The binder covered a patch on an NrdH-like glutaredoxin from an unclassified Caudoviricetes phage: a glycine- and proline-containing loop, the helix that follows it, and the edge of a second helix nearby. It was a 70-residue minibinder that laid two helices across this surface.

Target sequence: MGNTTLLSQPGCGSCVFVKRAFSEKNVPLEVVNIRVDAEAFGWMQERELKSTPVLIYEDGTFTQNTEEMYQYAEANKQ

Starting binder: GSSSPTDELARKAIKDMKAEAIKFVKKNGGAGLPDAEIEAKAKKIAKKLAPLIAEDTGSKNVEKLIDEIF

The predicted pose of the binder on its target:
Amino acid sequence: MGNTTLLSQPGCGSCVFVKRAFSEKNVPLEVVNIRVDAEAFGWMQERELKSTPVLIYEDGTFTQNTEEMYQYAEANKQ
Amino acid sequence: GSSSPTDELARKAIKDMKAEAIKFVKKNGGAGLPDAEIEAKAKKIAKKLAPLIAEDTGSKNVEKLIDEIF
């Protein structure tokens, strides 16, 4: 389910940490590799975002704060 | 070796993960511990995630690189 989207890339260790946190809690997460997805890379460039991870919520708002990402996963754990 | 492109990508991932794992340990009951204990706990987390780092980066040397960086 694409409730939330994690913008990621190879070599992003914090992205690995976030992916594991969502997986352990059975929270749906769509992971997008910005190195091969030009639309996702462009999305970040438009907003002057320079680092991954970026978690994009269903309503299109986003965070780069991993603590918020963990809090979201905990709040939605299944 | 350690200087290969996949190993350099793994080093980057491990350094980034070290910072994240330390934050996680502090938030999850470790804030009062000595720095050495916090880092030891973070290292254990990184070793647990080593297969995912290997998959992410293509490196065959992730556990060795964790030992070097931590």

Binder helix 1 ran from the target's P10 and G11, past G13, S14 and F17, to T66, E67 and Y70. Helix 2 lay against the target's F17, R20 and V16 and reached back to the loop. Every structure here was predicted, and every effect on binding came from a computed interface score rather than an experiment. Each step mutated the current lead, at first the starting binder, and was compared with it.

## Step 1: D56A

With D56A, on binder helix 2, the modelled interface deteriorated. The aspartate had rested against target P10 and V16 and hydrogen-bonded to the G11 backbone, whereas alanine only grazed P10. A methyl group probably left this site underfilled and its backbone without a partner.

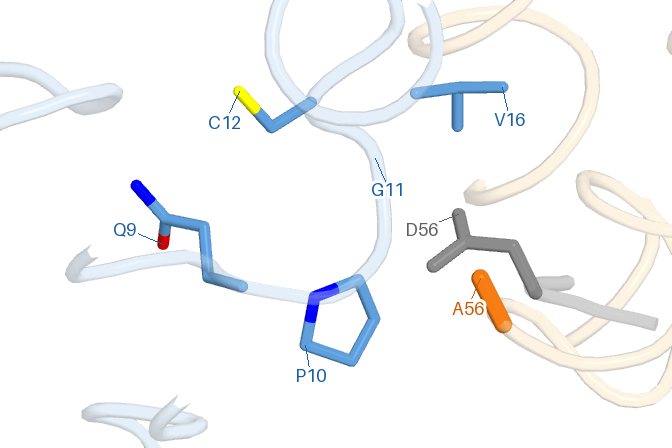
D56A beside target P10, G11 and V16, with the old side chain gray, the new one orange and target residues blue. The close-ups each come from a single predicted structure, whose polar contacts are dashed; the discussion ignores those that don't recur across predictions.

## Step 2: D56E

D56E also scored below the current lead. Glutamate formed a salt bridge with target K19 but gave up all of aspartate's contacts with P10, G11 and V16. Keeping the charge was not enough, which suggested that a close fit to the loop mattered more.

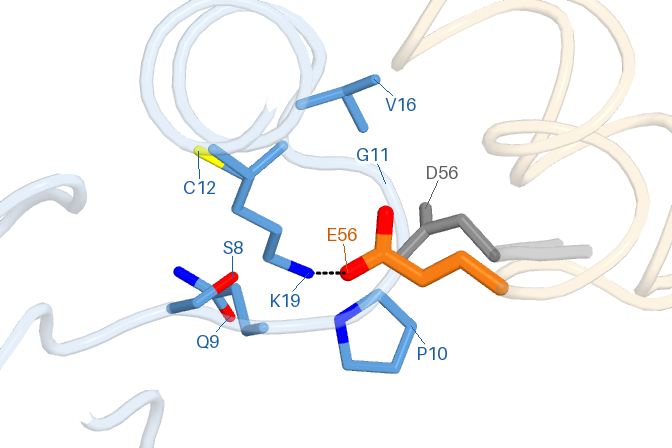
D56E with target P10, G11, V16 and K19.

## Step 3: D16Y

D16Y, on helix 1, made the binder far less likely to bind, by the model. Aspartate had hydrogen-bonded to target S14 and the backbone of G13 and S14, at the start of the target helix, where exposed amides often welcome a carboxylate. The tyrosine variant could not be placed reliably, so crowding by the ring is only a guess.

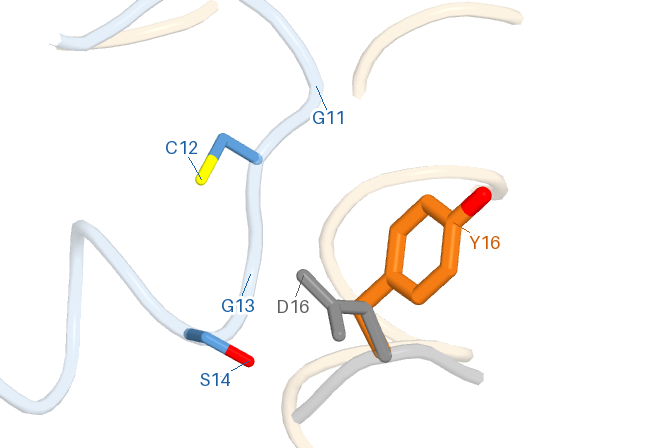
D16Y near target G13 and S14.

## Step 4: M17I

M17I improved the modelled interface and became the current lead. Isoleucine covered target G13 and V16, as methionine had. Meanwhile binder A21 came against target F17, and binder D16 lost its contacts with S14. The stiffer, branched side chain may have seated the helix better, though the contacts alone do not explain the gain.

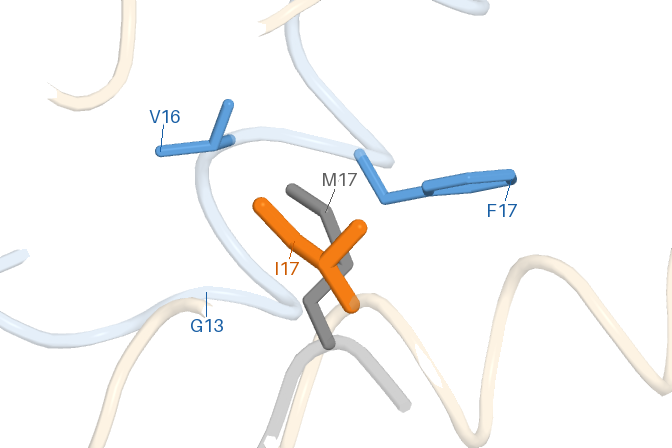
M17I against target G13, V16 and F17.

## Step 5: L49V

L49V, on helix 2, was far inferior by the score. Valine kept leucine's contacts with target F17 and R20 and added V16, but binder A21 left F17 and binder E20 left S14. The shorter side chain may have shifted how the two helices sat, at a cost that new contacts did not repay.

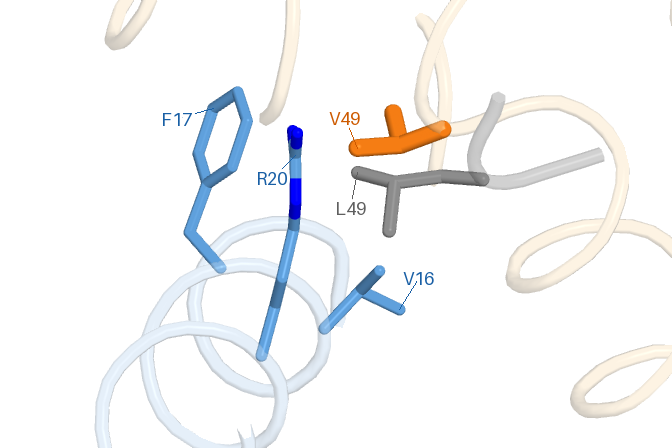
L49V with target V16, F17 and R20.

## Step 6: E20N

The modelled interface deteriorated sharply with E20N, on helix 1. Glutamate had lain along target S14 and F17 and hydrogen-bonded to Y70, although its charge sat close to target E67. Asparagine removed that repulsion, still touched F17 and hydrogen-bonded to both S14 and Y70. These contacts give no clear reason for the loss.

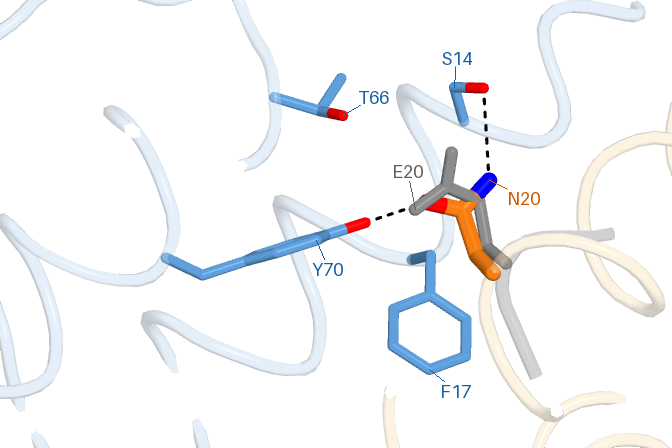
E20N among target S14, F17 and Y70.

## Step 7: A13I

A13I scored far below the current lead. This helix 1 alanine had sat directly on target G11, near enough for a hydrogen bond between the two backbones. The isoleucine variant yielded no trustworthy complex; a bulkier side chain would plausibly obstruct so close an approach.

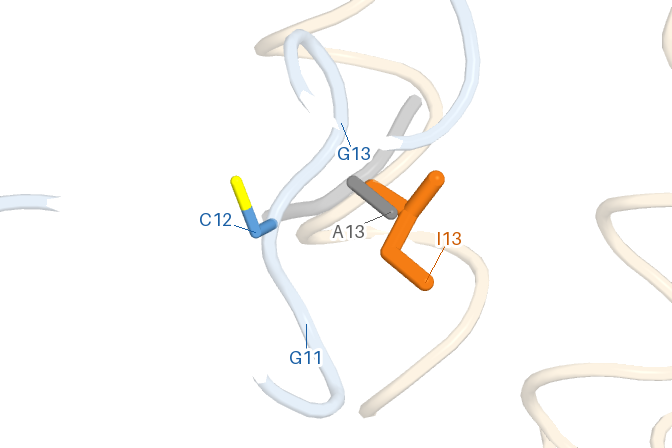
A13I beside target G11, C12 and G13.

## Step 8: I17N

By the model, I17N left the binder much less likely to bind. Asparagine stayed on target G13 and hydrogen-bonded to its backbone, but lost isoleucine's contact with V16. The new polar bond was apparently a poor exchange for hydrophobic cover.

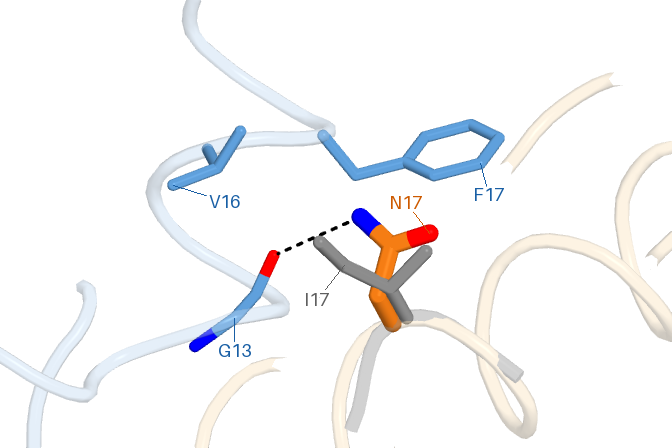
I17N with target G13, V16 and F17.

## Step 9: I17L and A21E

Together, I17L and A21E were far inferior by the score. The original helix 1 residues had touched target G13 and V16, and F17, respectively; the variant had no dependable placement. Leucine's different branching or a charge beside the aromatic ring could have been responsible, but the two were not tested apart.

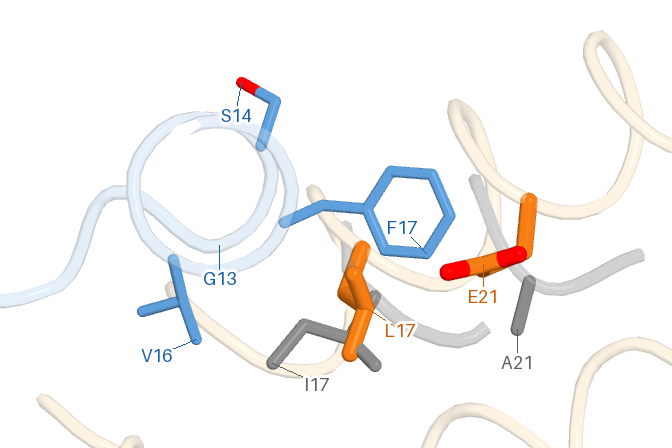
I17L and A21E near target G13, V16 and F17.

## Step 10: L9M and A13Y

L9M with A13Y, both on helix 1, caused a large deterioration in the modelled interface. Methionine only brushed target P10 and G11, which leucine had covered. Tyrosine spread over target P10 through G13 and V16, still bonding to the G11 backbone, while binder I17 lost V16 and binder D56 lost P10 and its G11 bond. The ring may have displaced its neighbours, although methionine could share the blame.

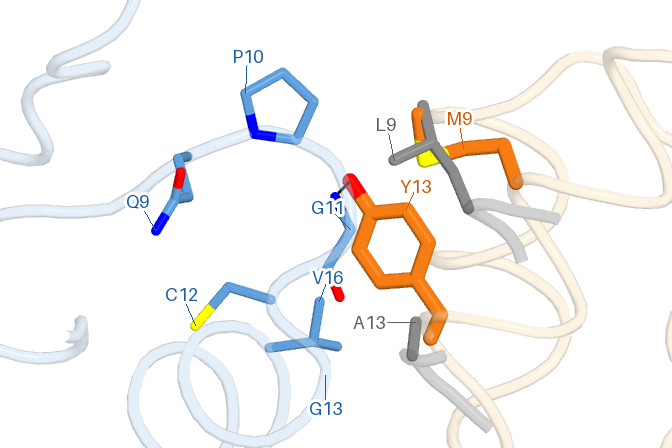
A13Y and L9M along target P10, G11, C12, G13 and V16.

## Step 11: L9E

L9E scored below the current lead. Glutamate kept leucine's contact with target P10 and gained a salt bridge to R35, but no longer touched G11. Binder D56 also abandoned P10, G11 and V16 for target K19. As in step 2, salt bridges seemed not to compensate for a looser hold on the loop.

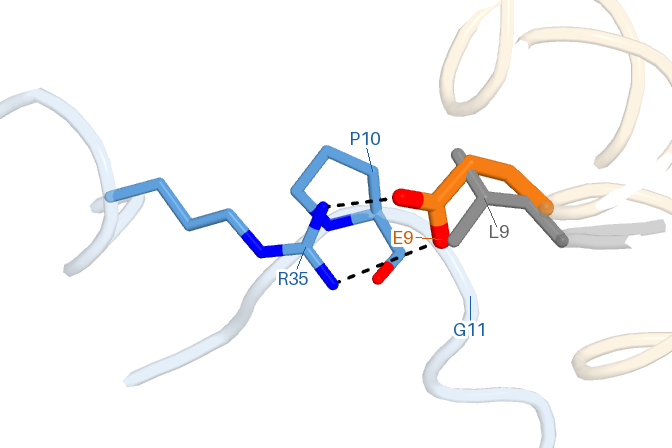
L9E with target P10, G11 and R35.

## Step 12: A36D and D56N

A36D and D56N, both on helix 2, improved the modelled interface, and both passed into the current lead. Position 36 made no lasting target contact before or after. Asparagine preserved aspartate's contacts with target P10, V16 and the G11 backbone and added a hydrogen bond to the Q9 backbone. Binder K12 also settled against G11, and binder E55 paired with target K19. An amide can donate hydrogen bonds as well as accept them, which suits an exposed backbone, but neither mutation was tested alone.

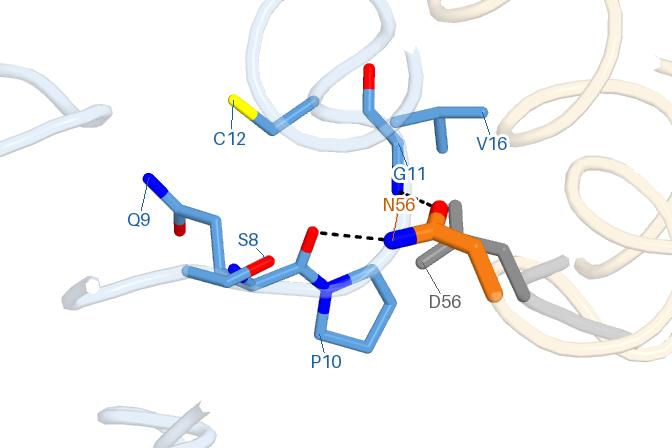
D56N beside target Q9, P10, G11 and V16.

## Step 13: N56L

N56L was far inferior by the score. Leucine still touched target P10 and V16 but could not make asparagine's bonds to the Q9 and G11 backbone. With the alanine and glutamate variants, this implied that the site needed a short polar side chain able to engage the loop.

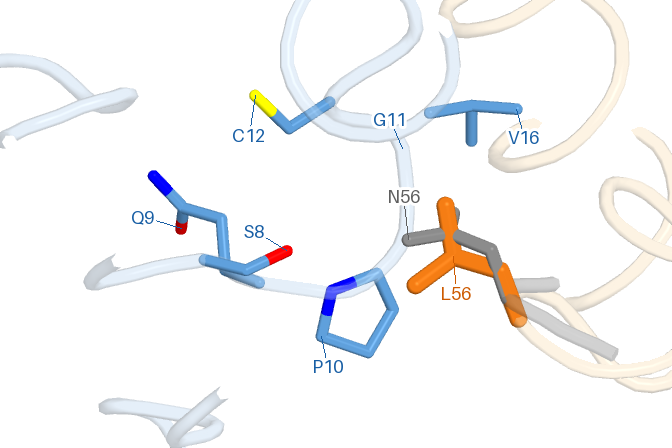
N56L against target Q9, P10, G11 and V16.

## Step 14: L52D

L52D, on helix 2, made the binder more likely to bind, by the model, and was carried forward in the current lead. Leucine had leaned on target V16 and R20; aspartate gave up that packing for a salt bridge with R20. Pairing with the arginine's charge was probably worth more here, and it left the loop contacts intact.

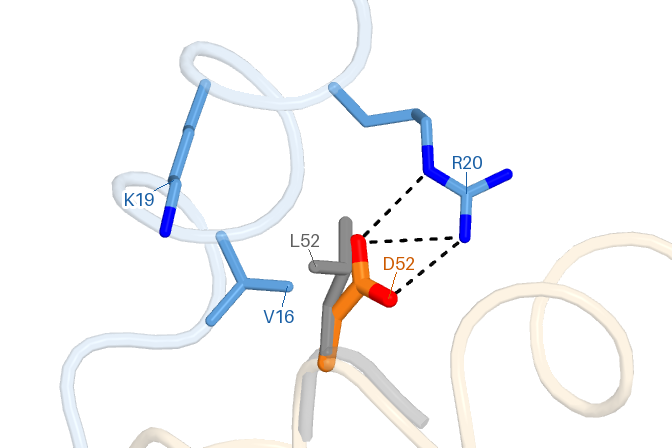
L52D with target V16, K19 and R20.

## Step 15: K27R

K27R, on helix 1, left the score essentially unchanged and was not kept. Arginine made the same salt bridge to target E67 as lysine, so either positive side chain appeared to serve.

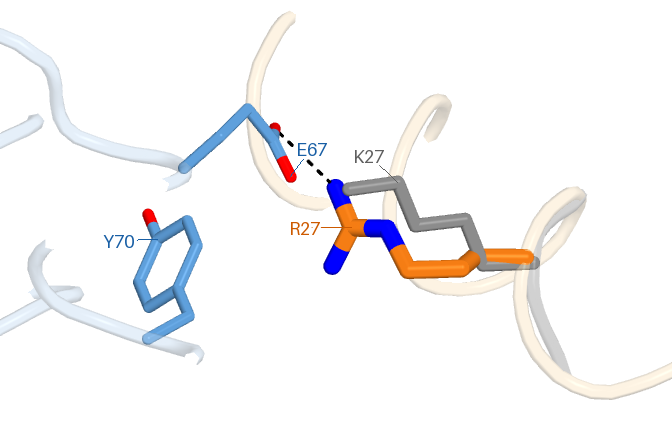
K27R near target E67 and Y70.

## Step 16: E55D

E55D, on helix 2, scored level with the current lead, which stayed in place. The shorter acid lost the salt bridge to target K19, while binder K48 paired with target E24 and came near the like charge of R20. Either these shifts cancelled or the K19 bridge contributed little.

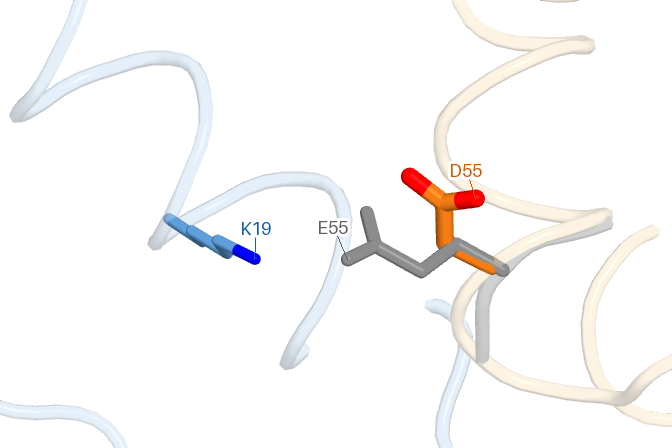
E55D beside target K19.

## Step 17: D16E

The modelled interface held steady with D16E, and the mutation was not adopted. Glutamate kept aspartate's packing and backbone bond at target G13 and added a bond to the S14 backbone, while binder E55 lost target K19. The start of the target helix seemed to accommodate either acid.

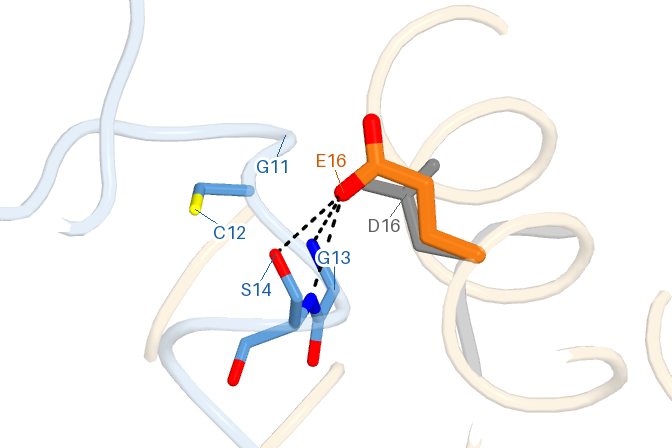
D16E with target G13 and S14.

## Step 18: E20L and L49F

E20L with L49F was inferior by the score. Leucine at binder position 20 still touched target S14 and F17 but lost the hydrogen bond to Y70. Phenylalanine at 49 added target V16 to its F17 and R20 contacts, yet binder F24 and I45 both came off F17. The lost bond, the disturbed cluster or both may have been responsible.

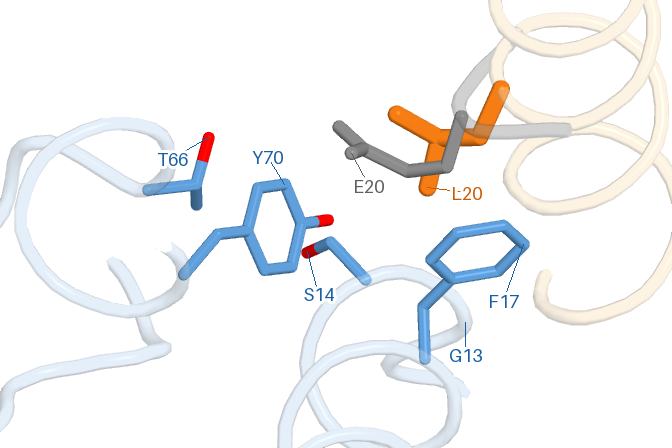
E20L among target S14, F17 and Y70.

## What the target wants

The best design was the lead from step 14, carrying M17I, A36D, L52D and D56N. It scored far above the starting binder, with a confidently predicted interface.

Final binder: GSSSPTDELARKAIKDIKAEAIKFVKKNGGAGLPDDEIEAKAKKIAKKLAPDIAENTGSKNVEKLIDEIF

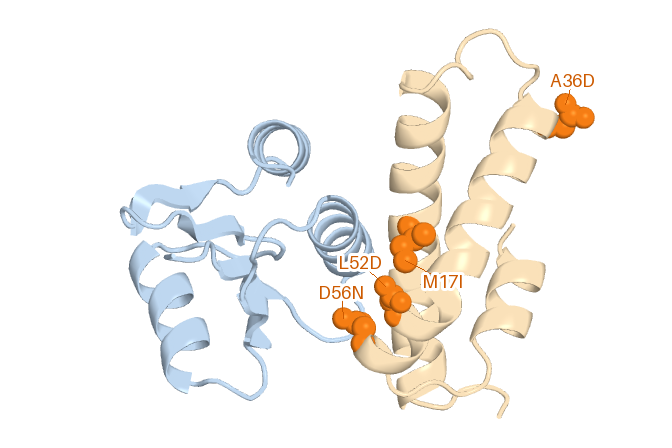
The final complex, with the target pale blue, the binder pale orange and the side chains that differ from the start as orange spheres.

The predictions favored a close fit to the target's Q9–G11 loop: leucine at binder position 9, a small alanine at 13, and a short polar residue at 56, with asparagine bonding to the backbone in the best design. Binder position 16 took either acid at the start of the target helix, and 17 did best with isoleucine over target G13 and V16.

Target F17 was the hydrophobic centre, surrounded by binder A21, F24, I45 and L49. Beside it, the predictions preferred glutamate at binder position 20, reaching target Y70. They also favored aspartate at 52 facing target R20, and accepted lysine or arginine at 27 facing target E67. The bridge from binder E55 to target K19 looked dispensable.

The model argued against bulky residues at binder positions 13 and 16, a polar residue at 17, shortening 20 or 49, and trading loop contacts for salt bridges. Added contacts often accompanied a poorer score when established ones were displaced.